Designing an antibody against the PDZ domain of RGS3

The target is the PDZ domain of mouse Regulator of G-protein signaling 3 (RGS3). The site spans several strands and their neighboring loops, and includes the C-terminal end of the sequence shown. The binder is an antibody Fv made of a VH and a VL chain.

Target sequence: QITIRRGKDGFGFTICCDSPVRVQAVDSGGPAERAGLQQLDTVLQLNERPVEHWKCVELAHEIRSCPSEIILLVWRVV

Starting design: VH: QVQLVQSGAEVKKPGSSVKVSCKASGGTSKVYQISWVRQAPGQGLEYLGYIFINYGITNYNEKFKGRVTITADKSTSTAYMELSSLRSEDTAVYYCARGDSENSGPKKPKFVWGQGTMVTVSS VL: DVVMTQSPLSLPVTLGQPASISCRSSQSLLGNNGNKVLNWFQQRPGQSPRRLIYKASNRDSGVPDRFSGSGSGTDFTLKISRVEAEDVGVYYCMQLFQSIPTFGQGTKLEIK

Co-folded model of the target and the binder:
């Protein structure tokens, strides 16, 4: 699990709308990088809610709407 | 110690379906991926798709045009791969494989293969 | 899709001599944090594959020191410093950069 606090310009990462949703980029020096998020991480949960049935657009909107922090469960490829 | 045990060999007629099971046992990671890979006789490895058993998230190789379906039973830690509309070229050994996430903890992530299931499609 | 191209496809080697297997990807496999998402697998005759190398250069548990991996971007190499009889089999590279992995064609290593 990775907890990311919202910074001035959001959480500092982008997602790729492939199925399943993966982290596309992590901003250097941003909140996501400091929290340990990495490119290619597969998102399994947002705020303890499984993302299995969410469309990528819905997931992105939910992330942007969180005012202070998000909790991600990710799977990291080796 | 992680082990993957697959169901037994099957002989099928063209046009039918096959469902191969893969039971995972051992291991302590709660987040892992089960992949399905096949190998036709004398040929290389071909990736079919995967599932995250506890989360139901799947992905498929587009080459199979919706003929493959991967499912799981969380209570038994068992993944299933079903291939429909079988053809003679689907004759292959079907493997499952388990990969742990790099972020599963301080231990090296493990990667383990099942023993393989021979599926023969003949008229 | 990322296409993985191995060379050679057949590799006869004298016992005790080095072997080198090349794997080239159609796209860079370098992540923006420097991660190289490429694995090498060995399949001995009649057996399931096993992973030898992950992240281009890390040996898996129980893999002898004579196996090493290197490379970056689009060009990757698996080396065996001194080939032993037990190394006979087919070697595959696999990319994990795309959400669906793809394998190279395989390189059959034989003792001549």
């Amino acid at each position: 699990q990775i907890t990311i606090r919202r910074g001035k310009d959001g959480f500092g990462f982008t997602i790729c709308c492939d199925s399943p949703v993966r982290v596309q980029a992590v901003d250097s020096g941003g909140p996501a990088e400091r929290a340990g998020l990495q490119q290619l991480d597969t998102v399994l949960q947002l705020n303890e809610r499984p993302v299995e049935h969410w469309k990528c657009v819905e997931l992105a909107h939910e992330i942007r709407s969180c005012p202070s922090e998000i909790i991600l469960l990710v799977w990291r490829v080796v | 110690q992680v082990q993957l045990v697959q169901s037994g060999a099957e002989v099928k007629k063209p046009g039918s379906s096959v469902k191969v099971s893969c039971k995972a046992s051992g291991g302590t990671s709660k987040v892992y991926q089960i992949s399905w890979v096949r190998q036709a006789p004398g040929q290389g490895l071909e990736y079919l798709g995967y599932i995250f058993i506890n989360y139901g998230i799947t992905n498929y190789n587009e080459k199979f045009k919706g003929r493959v379906t991967i499912t799981a039973d969380k209570s038994t830690s068992t993944a299933y791969m079903e291939l429909s509309s079988l053809r003679s070229e689907d004759t292959a050994v079907y493997y499952c494989a388990r990969g742990d996430s790099e972020n599963s903890g301080p231990k090296k992530p493990k990667f383990v293969w099942g023993q393989g299931t021979m599926v023969t499609v003949s008229s | 899709d990322v296409v993985m191209t191995q060379s050679p496809l057949s590799l006869p080697v004298t016992l005790g001599q080095p072997a080198s297997i090349s794997c080239r990807s159609s796209q860079s496999l370098l992540g923006n944090n420097g991660n190289k998402v490429l694995n090498w697998f060995q399949q001995r005759p009649g057996q399931s594959p096993r992973r030898l190398i992950y992240k281009a250069s890390n040996r898996d548990s129980g893999v002898p020191d004579r196996f090493s991996g290197s490379g970056s971007g689009t060009d990757f190499t698996l080396k065996i410093s001194r080939v032993e009889a037990e190394d006979v089999g087919v070697y595959y590279c696999m990319q994990l950069f795309q959400s669906i992995p793809t394998f190279g064609q395989g390189t059959k290593l034989e003792i001549k």

Numbering runs sequentially along each chain and follows no antibody scheme. Binder residues are marked VH or VL, and all others belong to the target. Every structure and outcome here is a computational prediction, and none has been confirmed by experiment. Each design is compared with the baseline, the best design up to that point.

What happens with methionine in place of VH Pro109, a CDR-H3 residue that rests against the target's Val78? The edit is predicted to destabilize the complex and is dropped. The methionine cannot be placed with confidence, so its contacts are unknown. Proline's rigid ring may help shape the loop in a way a flexible side chain cannot.

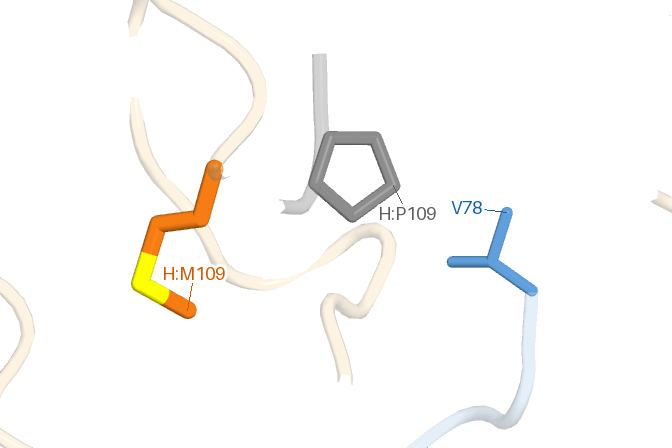
Methionine in place of VH Pro109 near Val78, with the old side chain in gray, the new one in orange and the target's residues in blue. Only one of the repeated predictions is pictured each time, with dashes for its possible hydrogen bonds; the description keeps to bonds found in a majority of the models.

VH Ser101, also in CDR-H3, lies against Trp75 and hydrogen bonds to the backbone of Arg76. How does threonine fare in its place? It comes out behind in the prediction, so serine stays. No reliable pose emerges to explain the result. Threonine keeps the hydroxyl, but its extra methyl group may be hard to fit so near the target's backbone.

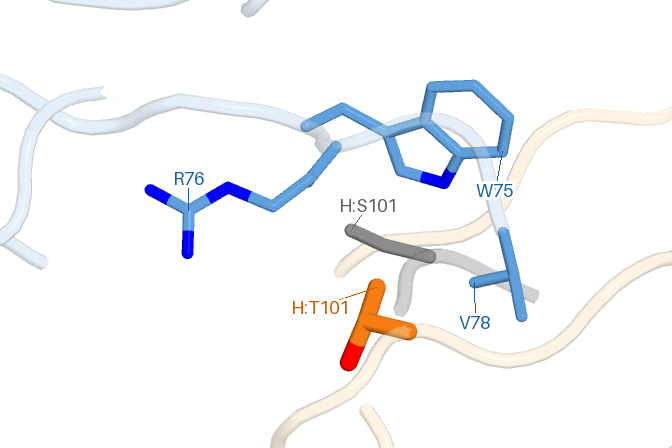
Threonine in place of VH Ser101, with the target's Trp75, Arg76 and Val78.

What about asparagine in place of VL Lys36, a CDR-L1 residue with no consistent contact with the target? This edit is predicted to stabilize the complex and joins the baseline. The asparagine makes no lasting contact either. Elsewhere, the backbone of VH Gly99 gains a hydrogen bond to Trp75 and VL Val37 settles against Val77, while VL Asn35 loses its hydrogen bond to Gln38. The benefit is probably indirect, perhaps through a change in how the loop sits.

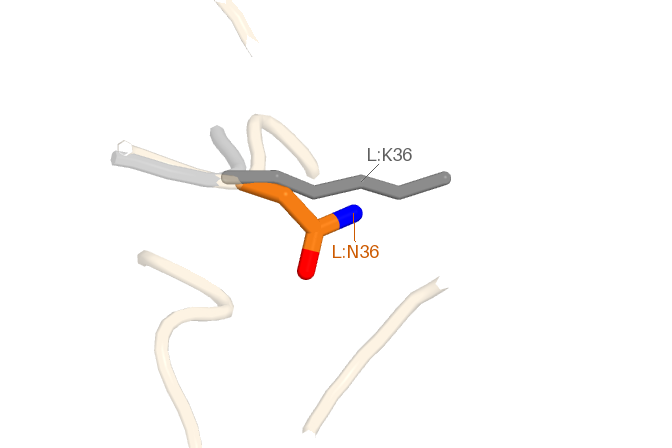
Asparagine in place of VL Lys36, with no target residue near enough to be drawn.

In CDR-L3, VL Leu96 sits against Val77. What does phenylalanine do in its place? The design comes out far behind in the prediction and is set aside. Its pose is too uncertain to assign contacts. Both side chains are hydrophobic, so a plausible reason is that the space cannot accommodate a rigid aromatic ring.

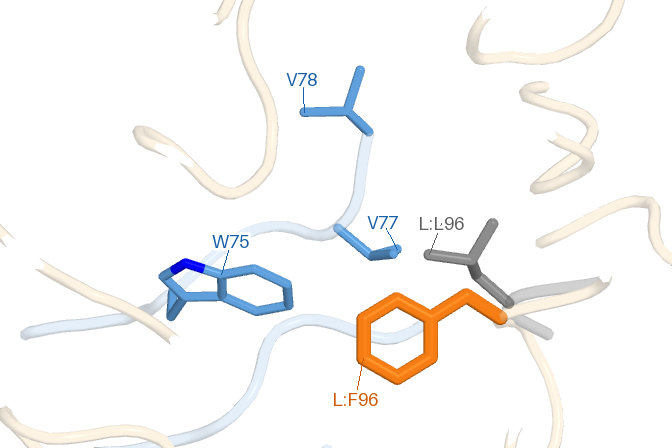
Phenylalanine in place of VL Leu96, overlaid on the baseline's pose, with the target's Trp75, Val77 and Val78.

VH Tyr55 in CDR-H2 contacts Leu44, Gln45 and Leu73, while VL Gly31 in CDR-L1 only grazes Gln39. What follows from phenylalanine in place of VH Tyr55 together with leucine in place of VL Gly31? The pair comes out ahead in the prediction, and both edits are carried forward. Phenylalanine keeps the same partners without the hydroxyl, and leucine now lies against Gln39 and Leu40. Packing is lost between VL Asn32 and Gln39, and between VL Val37 and Val77. Either edit could suit the target's leucines by presenting more nonpolar surface, but their contributions cannot be separated.

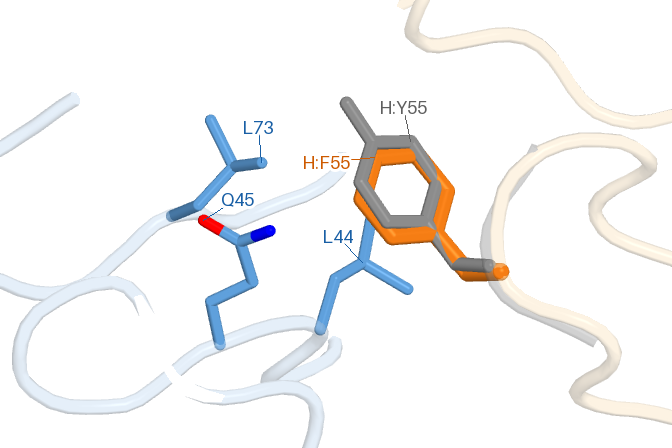
Phenylalanine in place of VH Tyr55, with the target's Leu44, Gln45 and Leu73.

The backbone of VL Asn32 in CDR-L1 hydrogen bonds to Gln39. How does the complex respond to aspartate in its place? The prediction is essentially unchanged, and the baseline keeps asparagine. Aspartate makes the same bond, which probably tolerates the new charge because it relies on the binder's main chain.

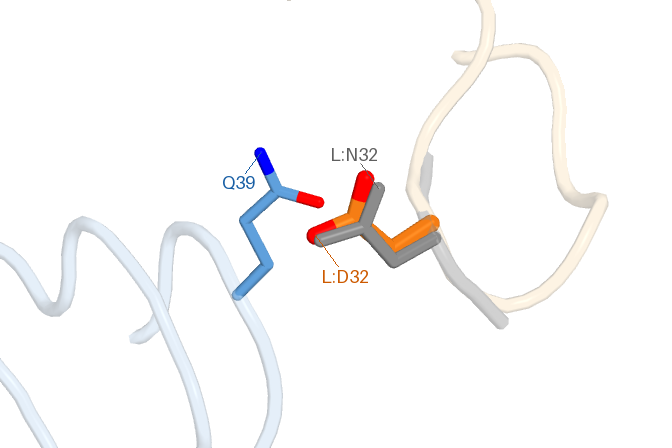
Aspartate in place of VL Asn32, beside the target's Gln39.

What comes of proline in place of VH Gly99, the CDR-H3 residue whose backbone hydrogen bonds to Trp75? Proline is predicted to destabilize the complex, so glycine remains. The bond to Trp75 disappears, and proline only brushes Val77. Val78 gains packing and a backbone hydrogen bond from VH Asp100, plus a hydrogen bond from VL Arg51, but loses its packing with VH Pro109. VH Val31 also comes away from Leu73. Proline lacks an amide hydrogen and restricts the backbone, which likely costs more than the new contacts return.

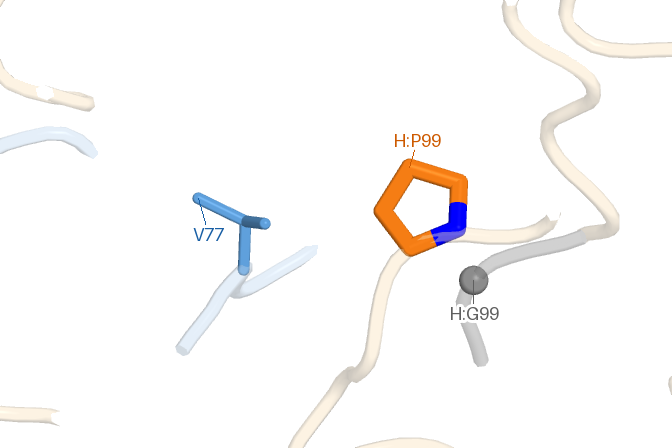
Proline in place of VH Gly99, near the target's Val77.

VH Tyr32 in CDR-H1 lightly touches Trp75, and VL Asn39 in CDR-L1 hydrogen bonds to the backbone of Val78. What if methionine stands in place of each? In the prediction this design comes out far behind, and neither edit is kept. VH Met32 has no consistent target contact, and VL Met39 only skims Val77 and Val78. The bond from VH Gly99 to Trp75 also goes, as does the packing of VL Val37 against Leu40. Methionine cannot replace asparagine as a hydrogen bond donor, and the tyrosine ring may have supported nearby loops, so either edit or both could be responsible.

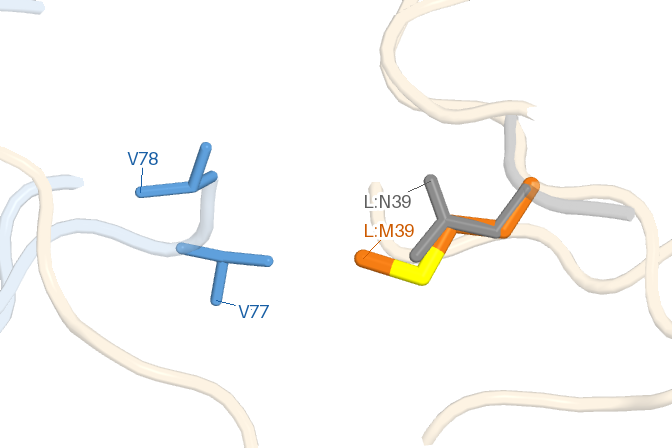
Methionine in place of VL Asn39, with the target's Val77 and Val78.

How does leucine do in place of VL Asn33, which hydrogen bonds to Gln38 from CDR-L1? The edit is predicted to destabilize the complex and is left out. Leucine makes only glancing contact with the target's Glu33 and Gln38. It is close to asparagine in size but has no polar group, so the missing hydrogen bond is the likely cost.

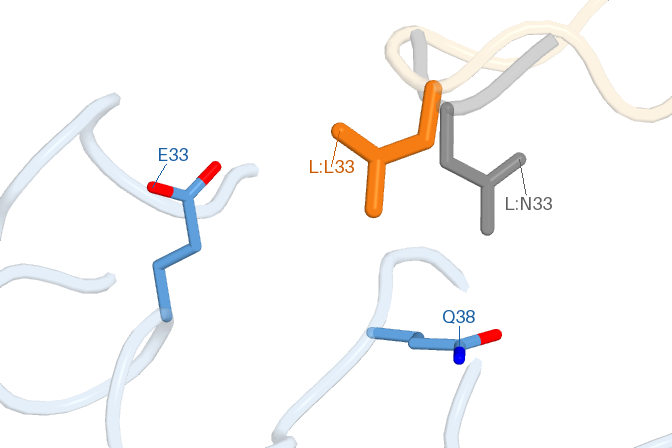
Leucine in place of VL Asn33, with the target's Glu33 and Gln38.

Back in CDR-L3, what is the effect of alanine in place of VL Leu96, the residue resting on Val77? Alanine comes out ahead in the prediction and enters the baseline. It has only faint contact with Arg22, Leu40 and Val77, while VL Val37 shifts its packing from Leu40 to Val77. Together with the phenylalanine result, this suggests a crowded spot where a small side chain lets neighboring residues settle against the target.

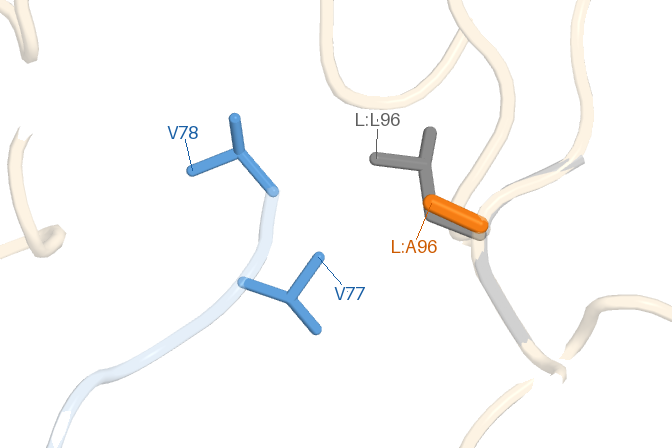
Alanine in place of VL Leu96, with the target's Val77 and Val78.

VH Ile57 in CDR-H2 nestles among Pro20, Leu44 and Glu52. What does tryptophan bring in its place? It is predicted to destabilize the complex greatly, and isoleucine stays. Tryptophan still meets Pro20 and Glu52 but trades Leu44 for Val51, while VH Val31 picks up contact with Leu44. The broad ring seems to fit this patch less well than a compact, branched side chain.

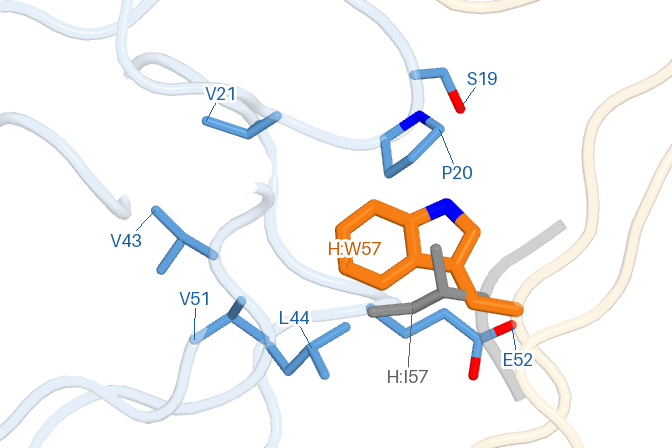
Tryptophan in place of VH Ile57, among target residues including Pro20, Leu44, Val51 and Glu52.

And tyrosine in place of VL Ala96, which just reaches Arg22, Leu40 and Val77? This design comes out far behind in the prediction, leaving alanine in the baseline. Tyrosine presses against Val77 and Val78 and hydrogen bonds to the backbone of Val78. Meanwhile VL Val37 moves from Val77 back to Leu40, and VL Phe97 loses its packing against Leu40. As with phenylalanine, bulk here probably disturbs the surrounding fit, even though the tyrosine itself gains contacts.

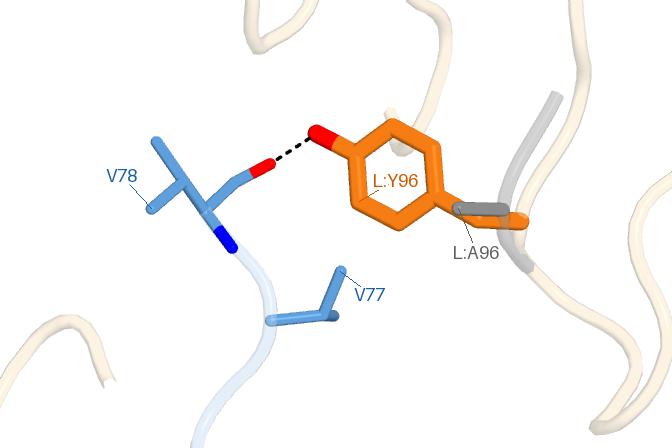
Tyrosine in place of VL Ala96, with the target's Val77 and Val78.

VL Asn32 bonds to Gln39 through its backbone, and VL Gln98 in CDR-L3 now only grazes Arg22. What results from aspartate in place of VL Asn32 combined with asparagine in place of VL Gln98? The pair comes out about level in the prediction, and neither edit is adopted. Both the backbone bond and the light touch on Arg22 persist, which suggests that these similar side chains leave the interface much as it is.

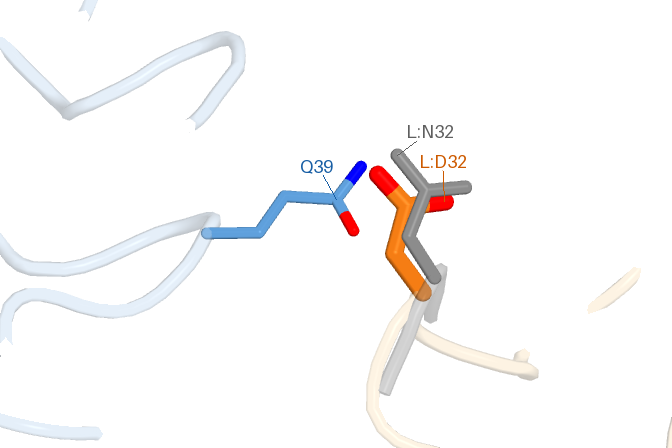
Aspartate in place of VL Asn32 in the paired design, with the target's Gln39.

VL Ser99 in CDR-L3 makes marginal contact with Pro20 and Arg22. Where does histidine in its place leave the design? Predicted stability stays about the same, so serine is retained. Histidine lies against both residues and hydrogen bonds to the backbone of Pro20. The contacts do not explain why this brings no gain.

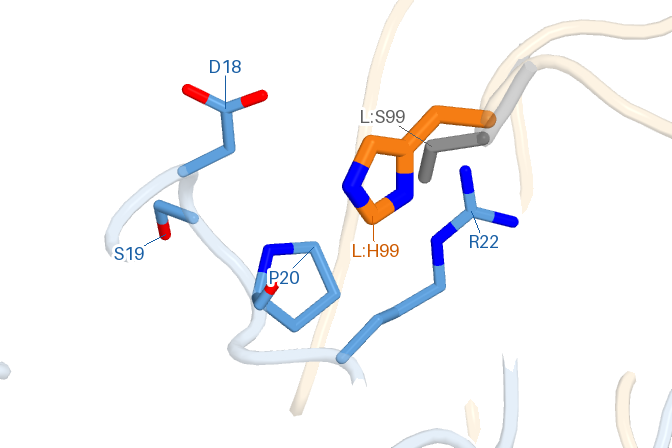
Histidine in place of VL Ser99, with the target's Asp18, Ser19, Pro20 and Arg22.

What changes with tyrosine in place of VL Phe97, a CDR-L3 residue that leans on Leu40 and bonds to Arg22 through its backbone? The prediction hardly moves, and the baseline keeps phenylalanine. Tyrosine preserves both interactions, so its added hydroxyl appears to matter little.

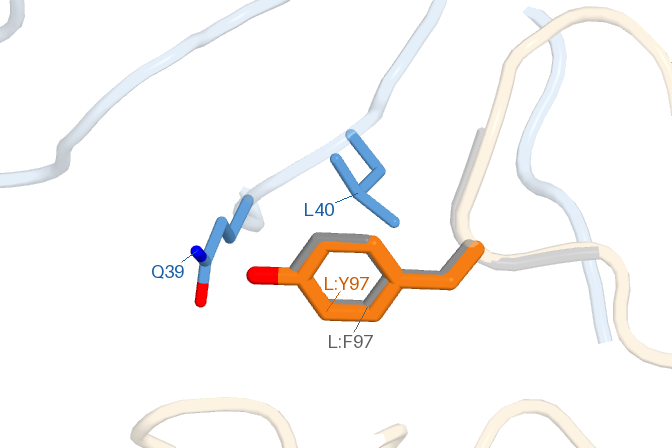
Tyrosine in place of VL Phe97, with the target's Gln39 and Leu40.

The best design overall carries phenylalanine in place of VH Tyr55, leucine in place of VL Gly31, asparagine in place of VL Lys36 and alanine in place of VL Leu96. It comes out far ahead of the starting design in the prediction, and its interface is modelled with moderate confidence.

Final design: VH: QVQLVQSGAEVKKPGSSVKVSCKASGGTSKVYQISWVRQAPGQGLEYLGYIFINFGITNYNEKFKGRVTITADKSTSTAYMELSSLRSEDTAVYYCARGDSENSGPKKPKFVWGQGTMVTVSS VL: DVVMTQSPLSLPVTLGQPASISCRSSQSLLLNNGNNVLNWFQQRPGQSPRRLIYKASNRDSGVPDRFSGSGSGTDFTLKISRVEAEDVGVYYCMQAFQSIPTFGQGTKLEIK

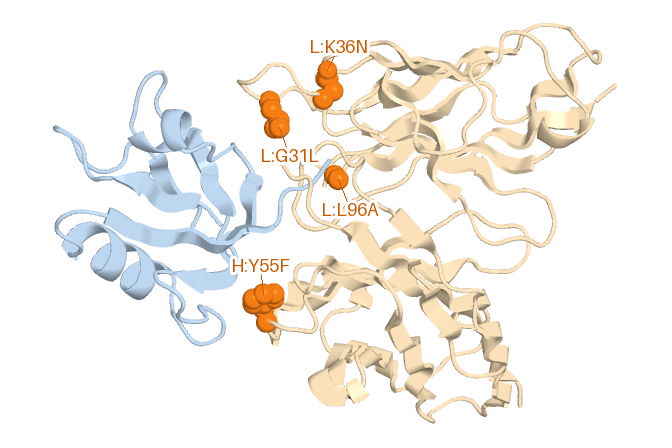
The whole final complex, with the target in pale blue, the binder in pale orange and the side chains that differ from the start as orange spheres.

Against this target, the predictions favor a binder that covers the hydrophobic strand residues with closely fitting side chains. VH Phe52, VH Phe55 and VH Ile57 surround Leu44, with aromatic rings at the first two positions and a compact, branched side chain at the third. VH Val31, VH Gln33 and VH Phe52 meet Trp75, while VH Tyr50 and VH Asn59 contact Pro20. CDR-H3 holds the stretch from Trp75 to Val78 through packing and backbone hydrogen bonds, including one from VH Glu102. In that loop, VH Gly99, VH Ser101 and VH Pro109 are each preferred to the one alternative tried.

On VL, the predictions favor a small side chain at position 96, a hydrogen bonding partner for Gln38 at position 33, and asparagine over lysine at position 36. Leu40 is covered by VL Leu31, tested only alongside VH Phe55, and by either phenylalanine or tyrosine at VL position 97. VL positions 32, 98 and 99 tolerate the edits tried without benefit. The predictions argue most strongly against aromatic rings at VL position 96, tryptophan at VH position 57, and the paired methionines in place of VH Tyr32 and VL Asn39.